# Designing a minibinder against a putative Se/S carrier protein-like domain

The target is a putative Se/S carrier protein-like domain-containing protein, and the sequence shown may be just one domain of it.

Target sequence: MRRKRQYIVLSFASTARAMGWEKECAARGIPGRLIPLPSEITAGCGLGWRMPPEDWQAWQSQLNDAGYDAATPVEQ

The starting binder is a 93-residue minibinder: QSSSSKKEKKKKLLKLLKIMREDFNYFVQKQMETMKEAMENDEDDDYFENPEEYLEWIATIAKSMKKEYKELMKEEGLDDEVVEEILEELEAQ

Computed backbone of the complex, before any changes:
Amino acid sequence: MRRKRQYIVLSFASTARAMGWEKECAARGIPGRLIPLPSEITAGCGLGWRMPPEDWQAWQSQLNDAGYDAATPVEQ
Amino acid sequence: QSSSSKKEKKKKLLKLLKIMREDFNYFVQKQMETMKEAMENDEDDDYFENPEEYLEWIATIAKSMKKEYKELMKEEGLDDEVVEEILEELEAQ
């Protein structure tokens, strides 16, 4: 059984935007990865970008606000 | 529609197809690397507990991406008939 952790999940309007986000983050060294969008998030495409909350806080001011729709705290 | 307008649509189509292919290939590569690392390191991420379901999810994303790019192409003036005409012309060359 796995212990649950706190994450931030970004949701996107489209799979294309989510995949572009992944490539941009990789190019810039921003931690995180694409996951199936958690069921508690009811808006967005089927992809979410999951990252630790501390990384979200550290990188948030440098991220393109127009590149995602919402940031949602989740426990996984 | 002018010949230069059709040339602009062809260039746009090829650019969109390239982006779609490259982004999806990168997505799949990263998902496979992550799954391999999780299995080798005995990680307990819920998303890797059922590899068949995980792979089905990736296939679903591929279908969604193709549908989304088709709609984006239509917004750019690249509806199905225009796209098919361009692709047939490219194959004839």

The target's site spans a helical stretch (Thr15, Ala16, Met19, Gly20, Glu22, Lys23, Ala26), strand residues (Arg33, Leu34, Ile35, Pro36, Leu47, Arg50) and loop residues (Arg2, Ser14, Gly46, Gln76). The binder meets it with two helices and the loop between them.

All structures and effects described here come from computation, not from experiment. Each step mutates the template, the best binder so far, and is compared with it.

## Step 1

Q: What do F24L, F27Q and Q31L do in the binder's first helix?

A: They are predicted to impair binding severely, and no reliable complex emerges. In the template, Phe27 rests against target Met19, Leu34 and Leu47, Gln31 hydrogen-bonds to the target's Leu34 backbone, and Phe24 grazes Met19. Polar glutamine probably suits that hydrophobic patch poorly, and leucine cannot make Gln31's bond, but the effects are not separable.

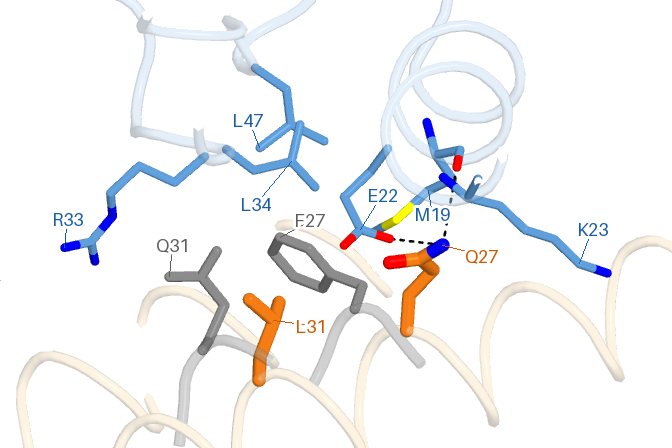
F27Q and Q31L near target Met19, Leu34 and Leu47, with old side chains gray, new ones orange and target residues blue. Throughout, dashed lines are the polar contacts of just the one model drawn; the text counts only contacts that most of the models share.

## Step 2

Q: How does the binder fare with Y26F in helix 1 and D46P in the loop?

A: The modelled interface improves, and this variant becomes the template. Phe26 keeps tyrosine's contacts with target Glu22 and Lys23 and adds Ala26. Pro46 settles against target Arg2, which aspartate only brushed, and binder Tyr54 gains a hydrogen bond to target Arg33. Closer nonpolar contact or a stiffer loop could be responsible.

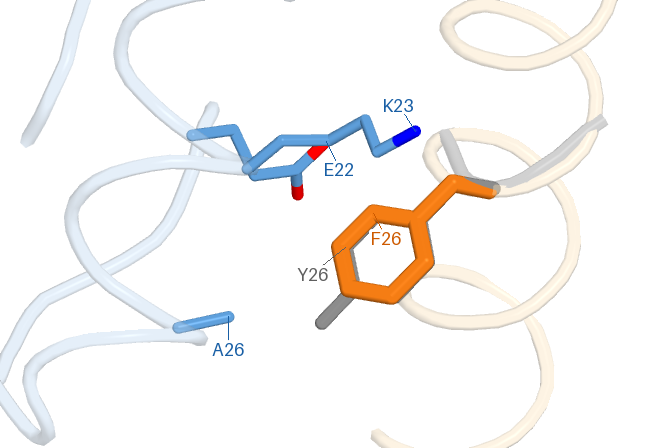
Y26F beside target Glu22, Lys23 and Ala26.

## Step 3

Q: What follows from D23E and T34R in helix 1, with W57M in helix 2?

A: A large predicted loss. Glu23 touches target Met19 and Gly20 but lacks aspartate's salt bridge to Lys23. Arg34 pairs with target Glu22 yet sits near the like-charged Arg33. Where tryptophan covered target Ile35, Pro36 and Leu47, Met57 reaches only Pro36, suggesting that this surface needs a broad ring.

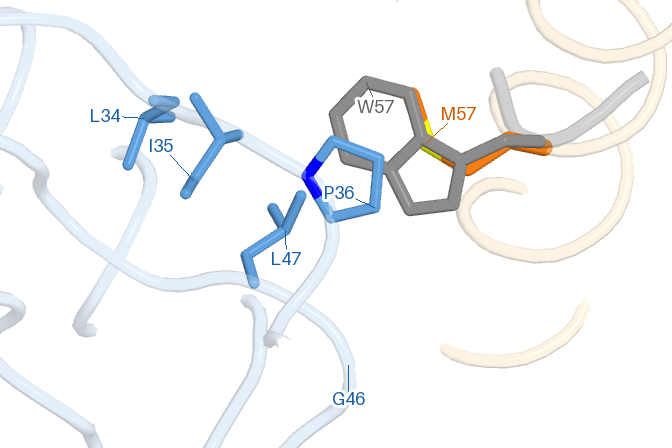
W57M beside target Ile35, Pro36 and Leu47.

## Step 4

Q: What is the effect of D23F in helix 1 and E68G in helix 2?

A: The pair is expected to hurt. Phe23 lies against target Met19, Gly20 and Lys23 but gives up the salt bridge. Glu68 hydrogen-bonded to target Thr15 and to the backbone of Thr15 and Ala16, whereas glycine makes no lasting contact. The added nonpolar contact apparently cannot repay these polar losses.

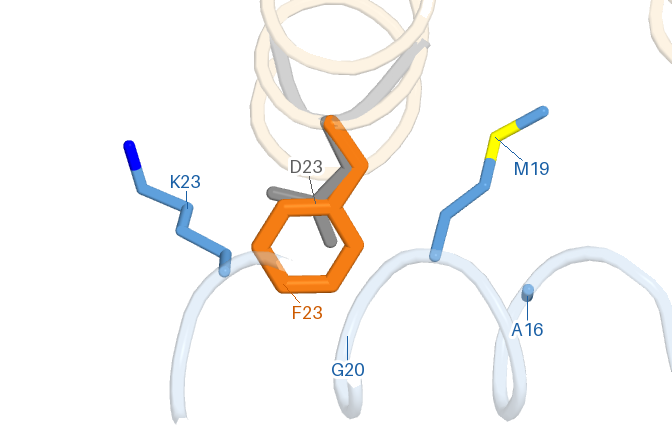
D23F beside target Met19, Gly20 and Lys23.

## Step 5

Q: How do F24S, F26N and E68Q affect the interface?

A: The modelled interface deteriorates. Ser24 lets go of target Met19, and Asn26 loses Glu22, Lys23 and Ala26. Gln68 only skims target Thr15, without glutamate's hydrogen bonds. Backbone NH groups at the start of a helix often favor a negative charge, which may explain why the neutral amide does not substitute.

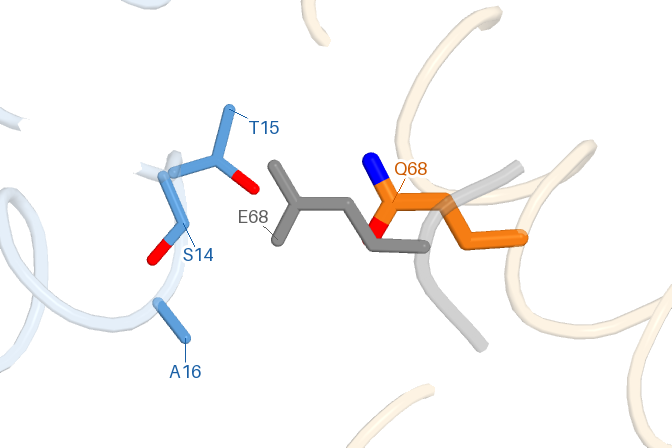
E68Q beside target Ser14, Thr15 and Ala16.

## Step 6

Q: What happens with F27K in helix 1 and D45S in the loop?

A: The predicted loss is large, and the binder cannot be placed with confidence. Lysine brings a charge to the position facing target Met19, Leu34 and Leu47. Serine removes the charge with which Asp45 bridged target Arg33 and Arg50. Either could be costly.

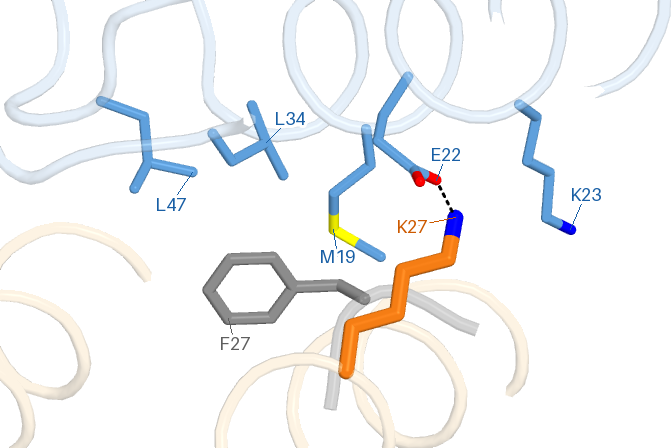
F27K near target Met19, Leu34 and Leu47.

## Step 7

Q: What do F24Y and F27Y do in helix 1?

A: Predicted binding is essentially unchanged, so the template stays. Tyr24 still touches target Met19, and Tyr27 still covers Met19, Leu34 and Leu47. Both positions appear to accept a hydroxyl when the ring is retained.

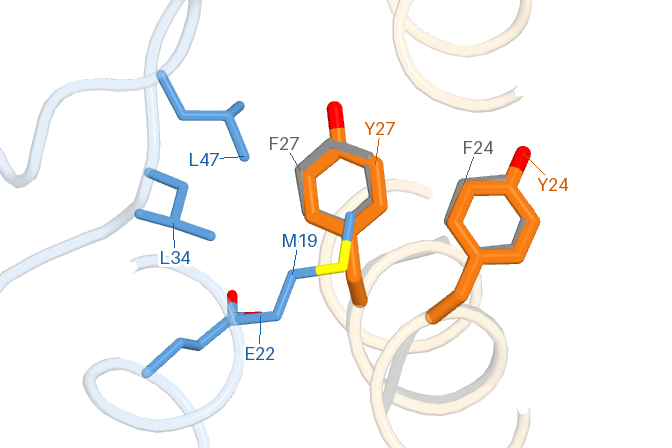
F27Y and F24Y beside target Met19, Leu34 and Leu47.

## Step 8

Q: What comes of D45R and P46D in the loop, with I61W in helix 2?

A: The modelled interface deteriorates sharply. Arg45 loses the salt bridges to target Arg33 and Arg50, plausibly through repulsion. Asp46 still touches target Arg2, but the binder's neighboring Asp44 loses its backbone hydrogen bond there. Trp61 adds target Thr15 and Gly46 to isoleucine's contact with Leu47, without rescuing the combination.

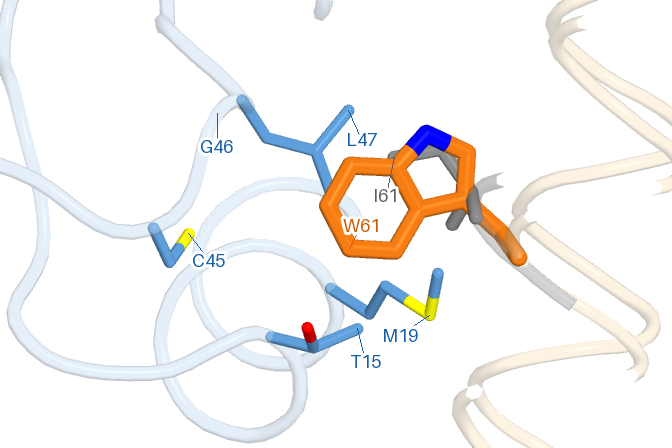
I61W beside target Thr15, Gly46 and Leu47.

## Step 9

Q: How does the binder respond to F48V in the loop together with E68Q?

A: These mutations are predicted to impair binding. The shorter Val48 loses phenylalanine's contact with target Arg33, and binder Asp45 no longer pairs with target Arg50. Gln68 again forfeits the hydrogen bonds, only grazing target Ser14, Thr15 and Ala16, which strengthens the case for glutamate.

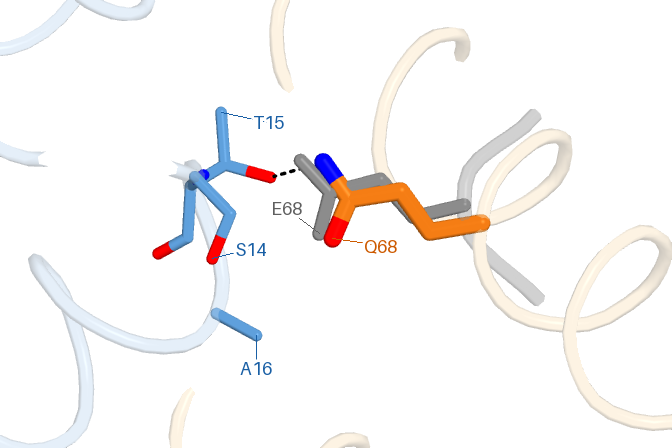
E68Q near target Ser14, Thr15 and Ala16.

## Step 10

Q: What results from F27H, Y47L and M65R?

A: Together they are expected to hurt badly. His27 gains a hydrogen bond to target Glu22 but loses target Leu47. The binder's new Leu47 touches target Arg33 and Pro36, without tyrosine's hydrogen bonds to Gln76 and the Pro36 backbone. In helix 2, Arg65 abandons methionine's contact with target Met19 and only brushes Thr15. Thinner cover over the hydrophobic patch is a likely contributor.

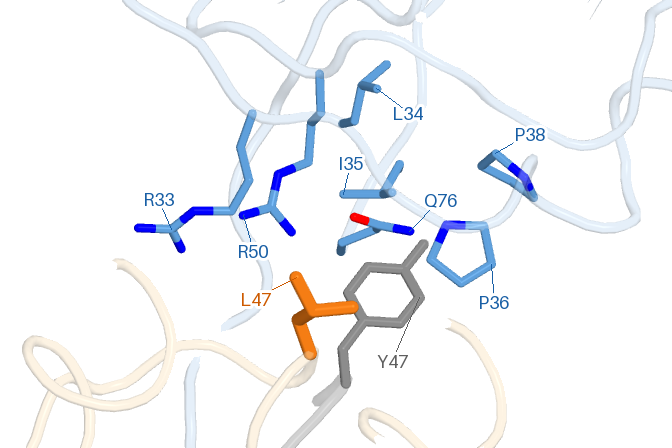
Y47L beside target Arg33, Pro36 and Gln76.

## Step 11

Q: What do P46Q and F48H do in the loop?

A: They make little predicted difference, and the template is retained. Gln46 touches target Arg2 as proline did, while His48 replaces a nonpolar contact with target Arg33 by a hydrogen bond. Binder Asp44 loses its backbone bond to Arg2. These positions seem tolerant, although opposing effects could be cancelling.

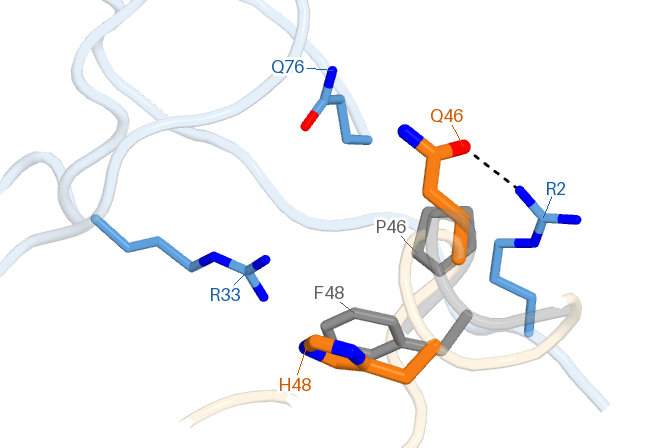
P46Q and F48H beside target Arg2 and Arg33.

## Step 12

Q: What happens when D23F is combined with F27K?

A: Predicted binding suffers greatly, and modelling finds no dependable arrangement. Phe23 cannot form a salt bridge with target Lys23, and Lys27 removes the ring facing the hydrophobic patch. D23F still allowed a complex in step 4, whereas F27K also featured in step 6, so suspicion falls mainly on the lysine.

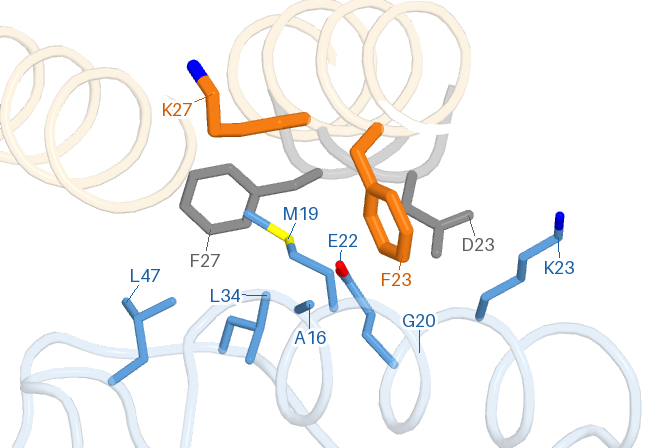
F27K and D23F near target Met19, Lys23, Leu34 and Leu47.

## Step 13

Q: What is the effect of K30N and K36R in helix 1, with Y47T in the loop?

A: A predicted gain, making this the new template. Asn30 hydrogen-bonds to target Glu22, which lysine merely leaned against. Position 36 makes no lasting target contact before or after. Thr47 gives up tyrosine's hydrogen bonds and only skims target Arg33, Ile35, Pro36 and Arg50, while binder Pro46 now reaches target Gln76. The new contacts may help, but they do not fully explain the gain.

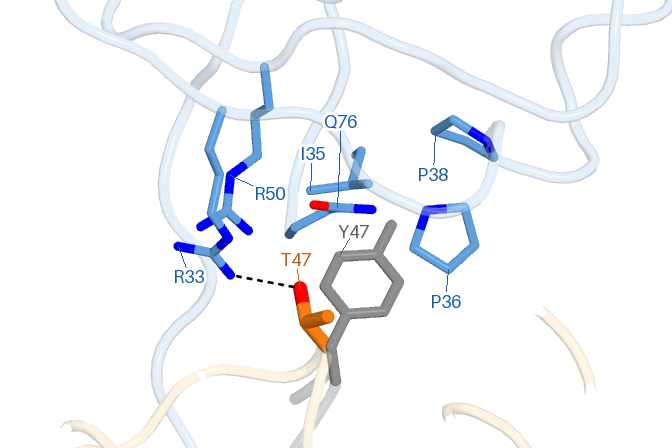
Y47T beside target Arg33, Ile35, Pro36, Arg50 and Gln76.

## Step 14

Q: How do T34Q, D44N and E68W change the interface?

A: They are expected to hurt. Gln34 keeps threonine's contact with target Arg33. Asn44 retains the backbone hydrogen bond to target Arg2 but loses the salt bridge. Trp68 rests on target Ala16 without glutamate's hydrogen bonds. Removing the two acids is the likeliest cause.

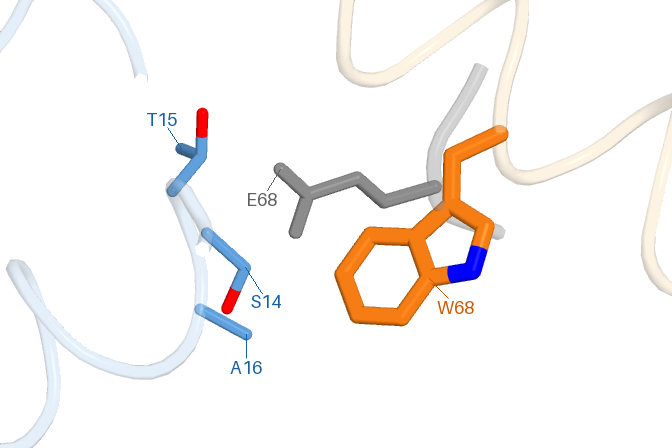
E68W beside target Ser14, Thr15 and Ala16.

## Step 15

Q: What follows from F27R, F48Y and E68W?

A: A severe predicted loss, with no trustworthy model of the complex. Arginine replaces the ring facing target Met19, Leu34 and Leu47, tryptophan displaces Glu68, and tyrosine alters a position that only brushed target Arg33. E68W still permitted a complex in step 14, so the charge at position 27 is the leading suspect.

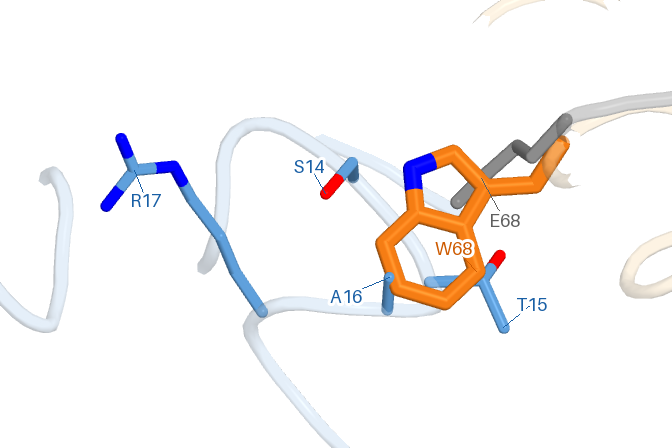
E68W near target Ser14, Thr15 and Ala16, with the variant overlaid on the template's pose.

## Step 16

Q: What do Q31E, T34L and D44P do?

A: The modelled interface deteriorates. Glu31 trades the hydrogen bond to the target's Leu34 backbone for a salt bridge with Arg33, and lies near the like-charged Glu22. The binder's new Leu34 keeps threonine's contact with target Arg33, but Pro44 loses its hold on Arg2. The new salt bridge apparently does not offset these costs.

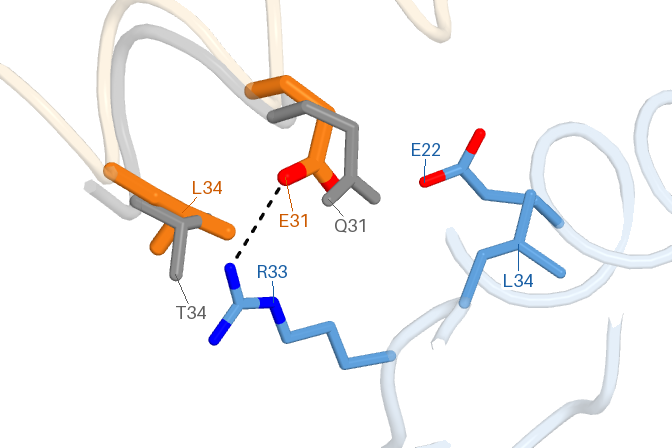
Q31E and T34L beside target Glu22, Arg33 and Leu34.

## The final design

The best design comes from step 13 and carries Y26F, K30N, K36R, D46P and Y47T. It is predicted to bind better than the starting binder, with a confidently modelled interface.

Final sequence: QSSSSKKEKKKKLLKLLKIMREDFNFFVQNQMETMREAMENDEDDPTFENPEEYLEWIATIAKSMKKEYKELMKEEGLDDEVVEEILEELEAQ

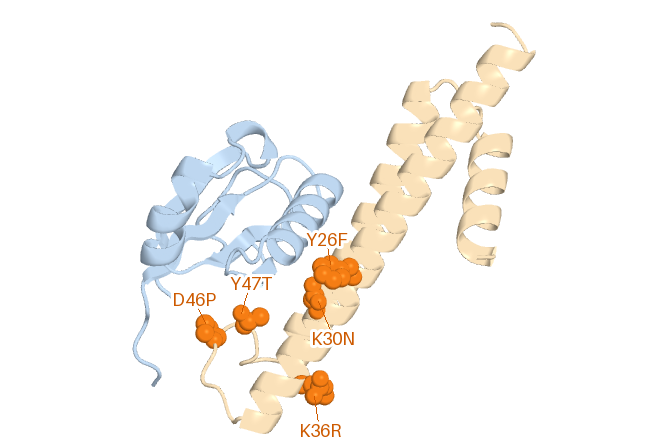
The final complex, with the target pale blue, the binder pale orange and side chains that differ from the start as orange spheres.

## What this target wants

Because mutations came in groups, preferences at single positions are inferences. The predictions favor a hydrophobic center: phenylalanine or tyrosine at binder position 27 over target Met19, Leu34 and Leu47, and Trp57 over target Ile35, Pro36 and Leu47. Binder Phe24, Phe26, Ile61 and Met65 extend this nonpolar cover.

Around it, the predictions favor binder acids: Asp23 for target Lys23, Asp44 for Arg2, Asp45 for Arg33 and Arg50, and Glu68 for Thr15 and the adjacent backbone. Neutral amides suit binder positions 30 and 31, hydrogen-bonding to target Glu22 and the Leu34 backbone. Binder loop positions 46 to 48 allow some variety.

The changes to avoid, on these predictions, are charged or polar replacements for the binder's benzene ring at 27, a smaller side chain at 57, a positive charge at 45, and giving up the surrounding acids for extra bulk.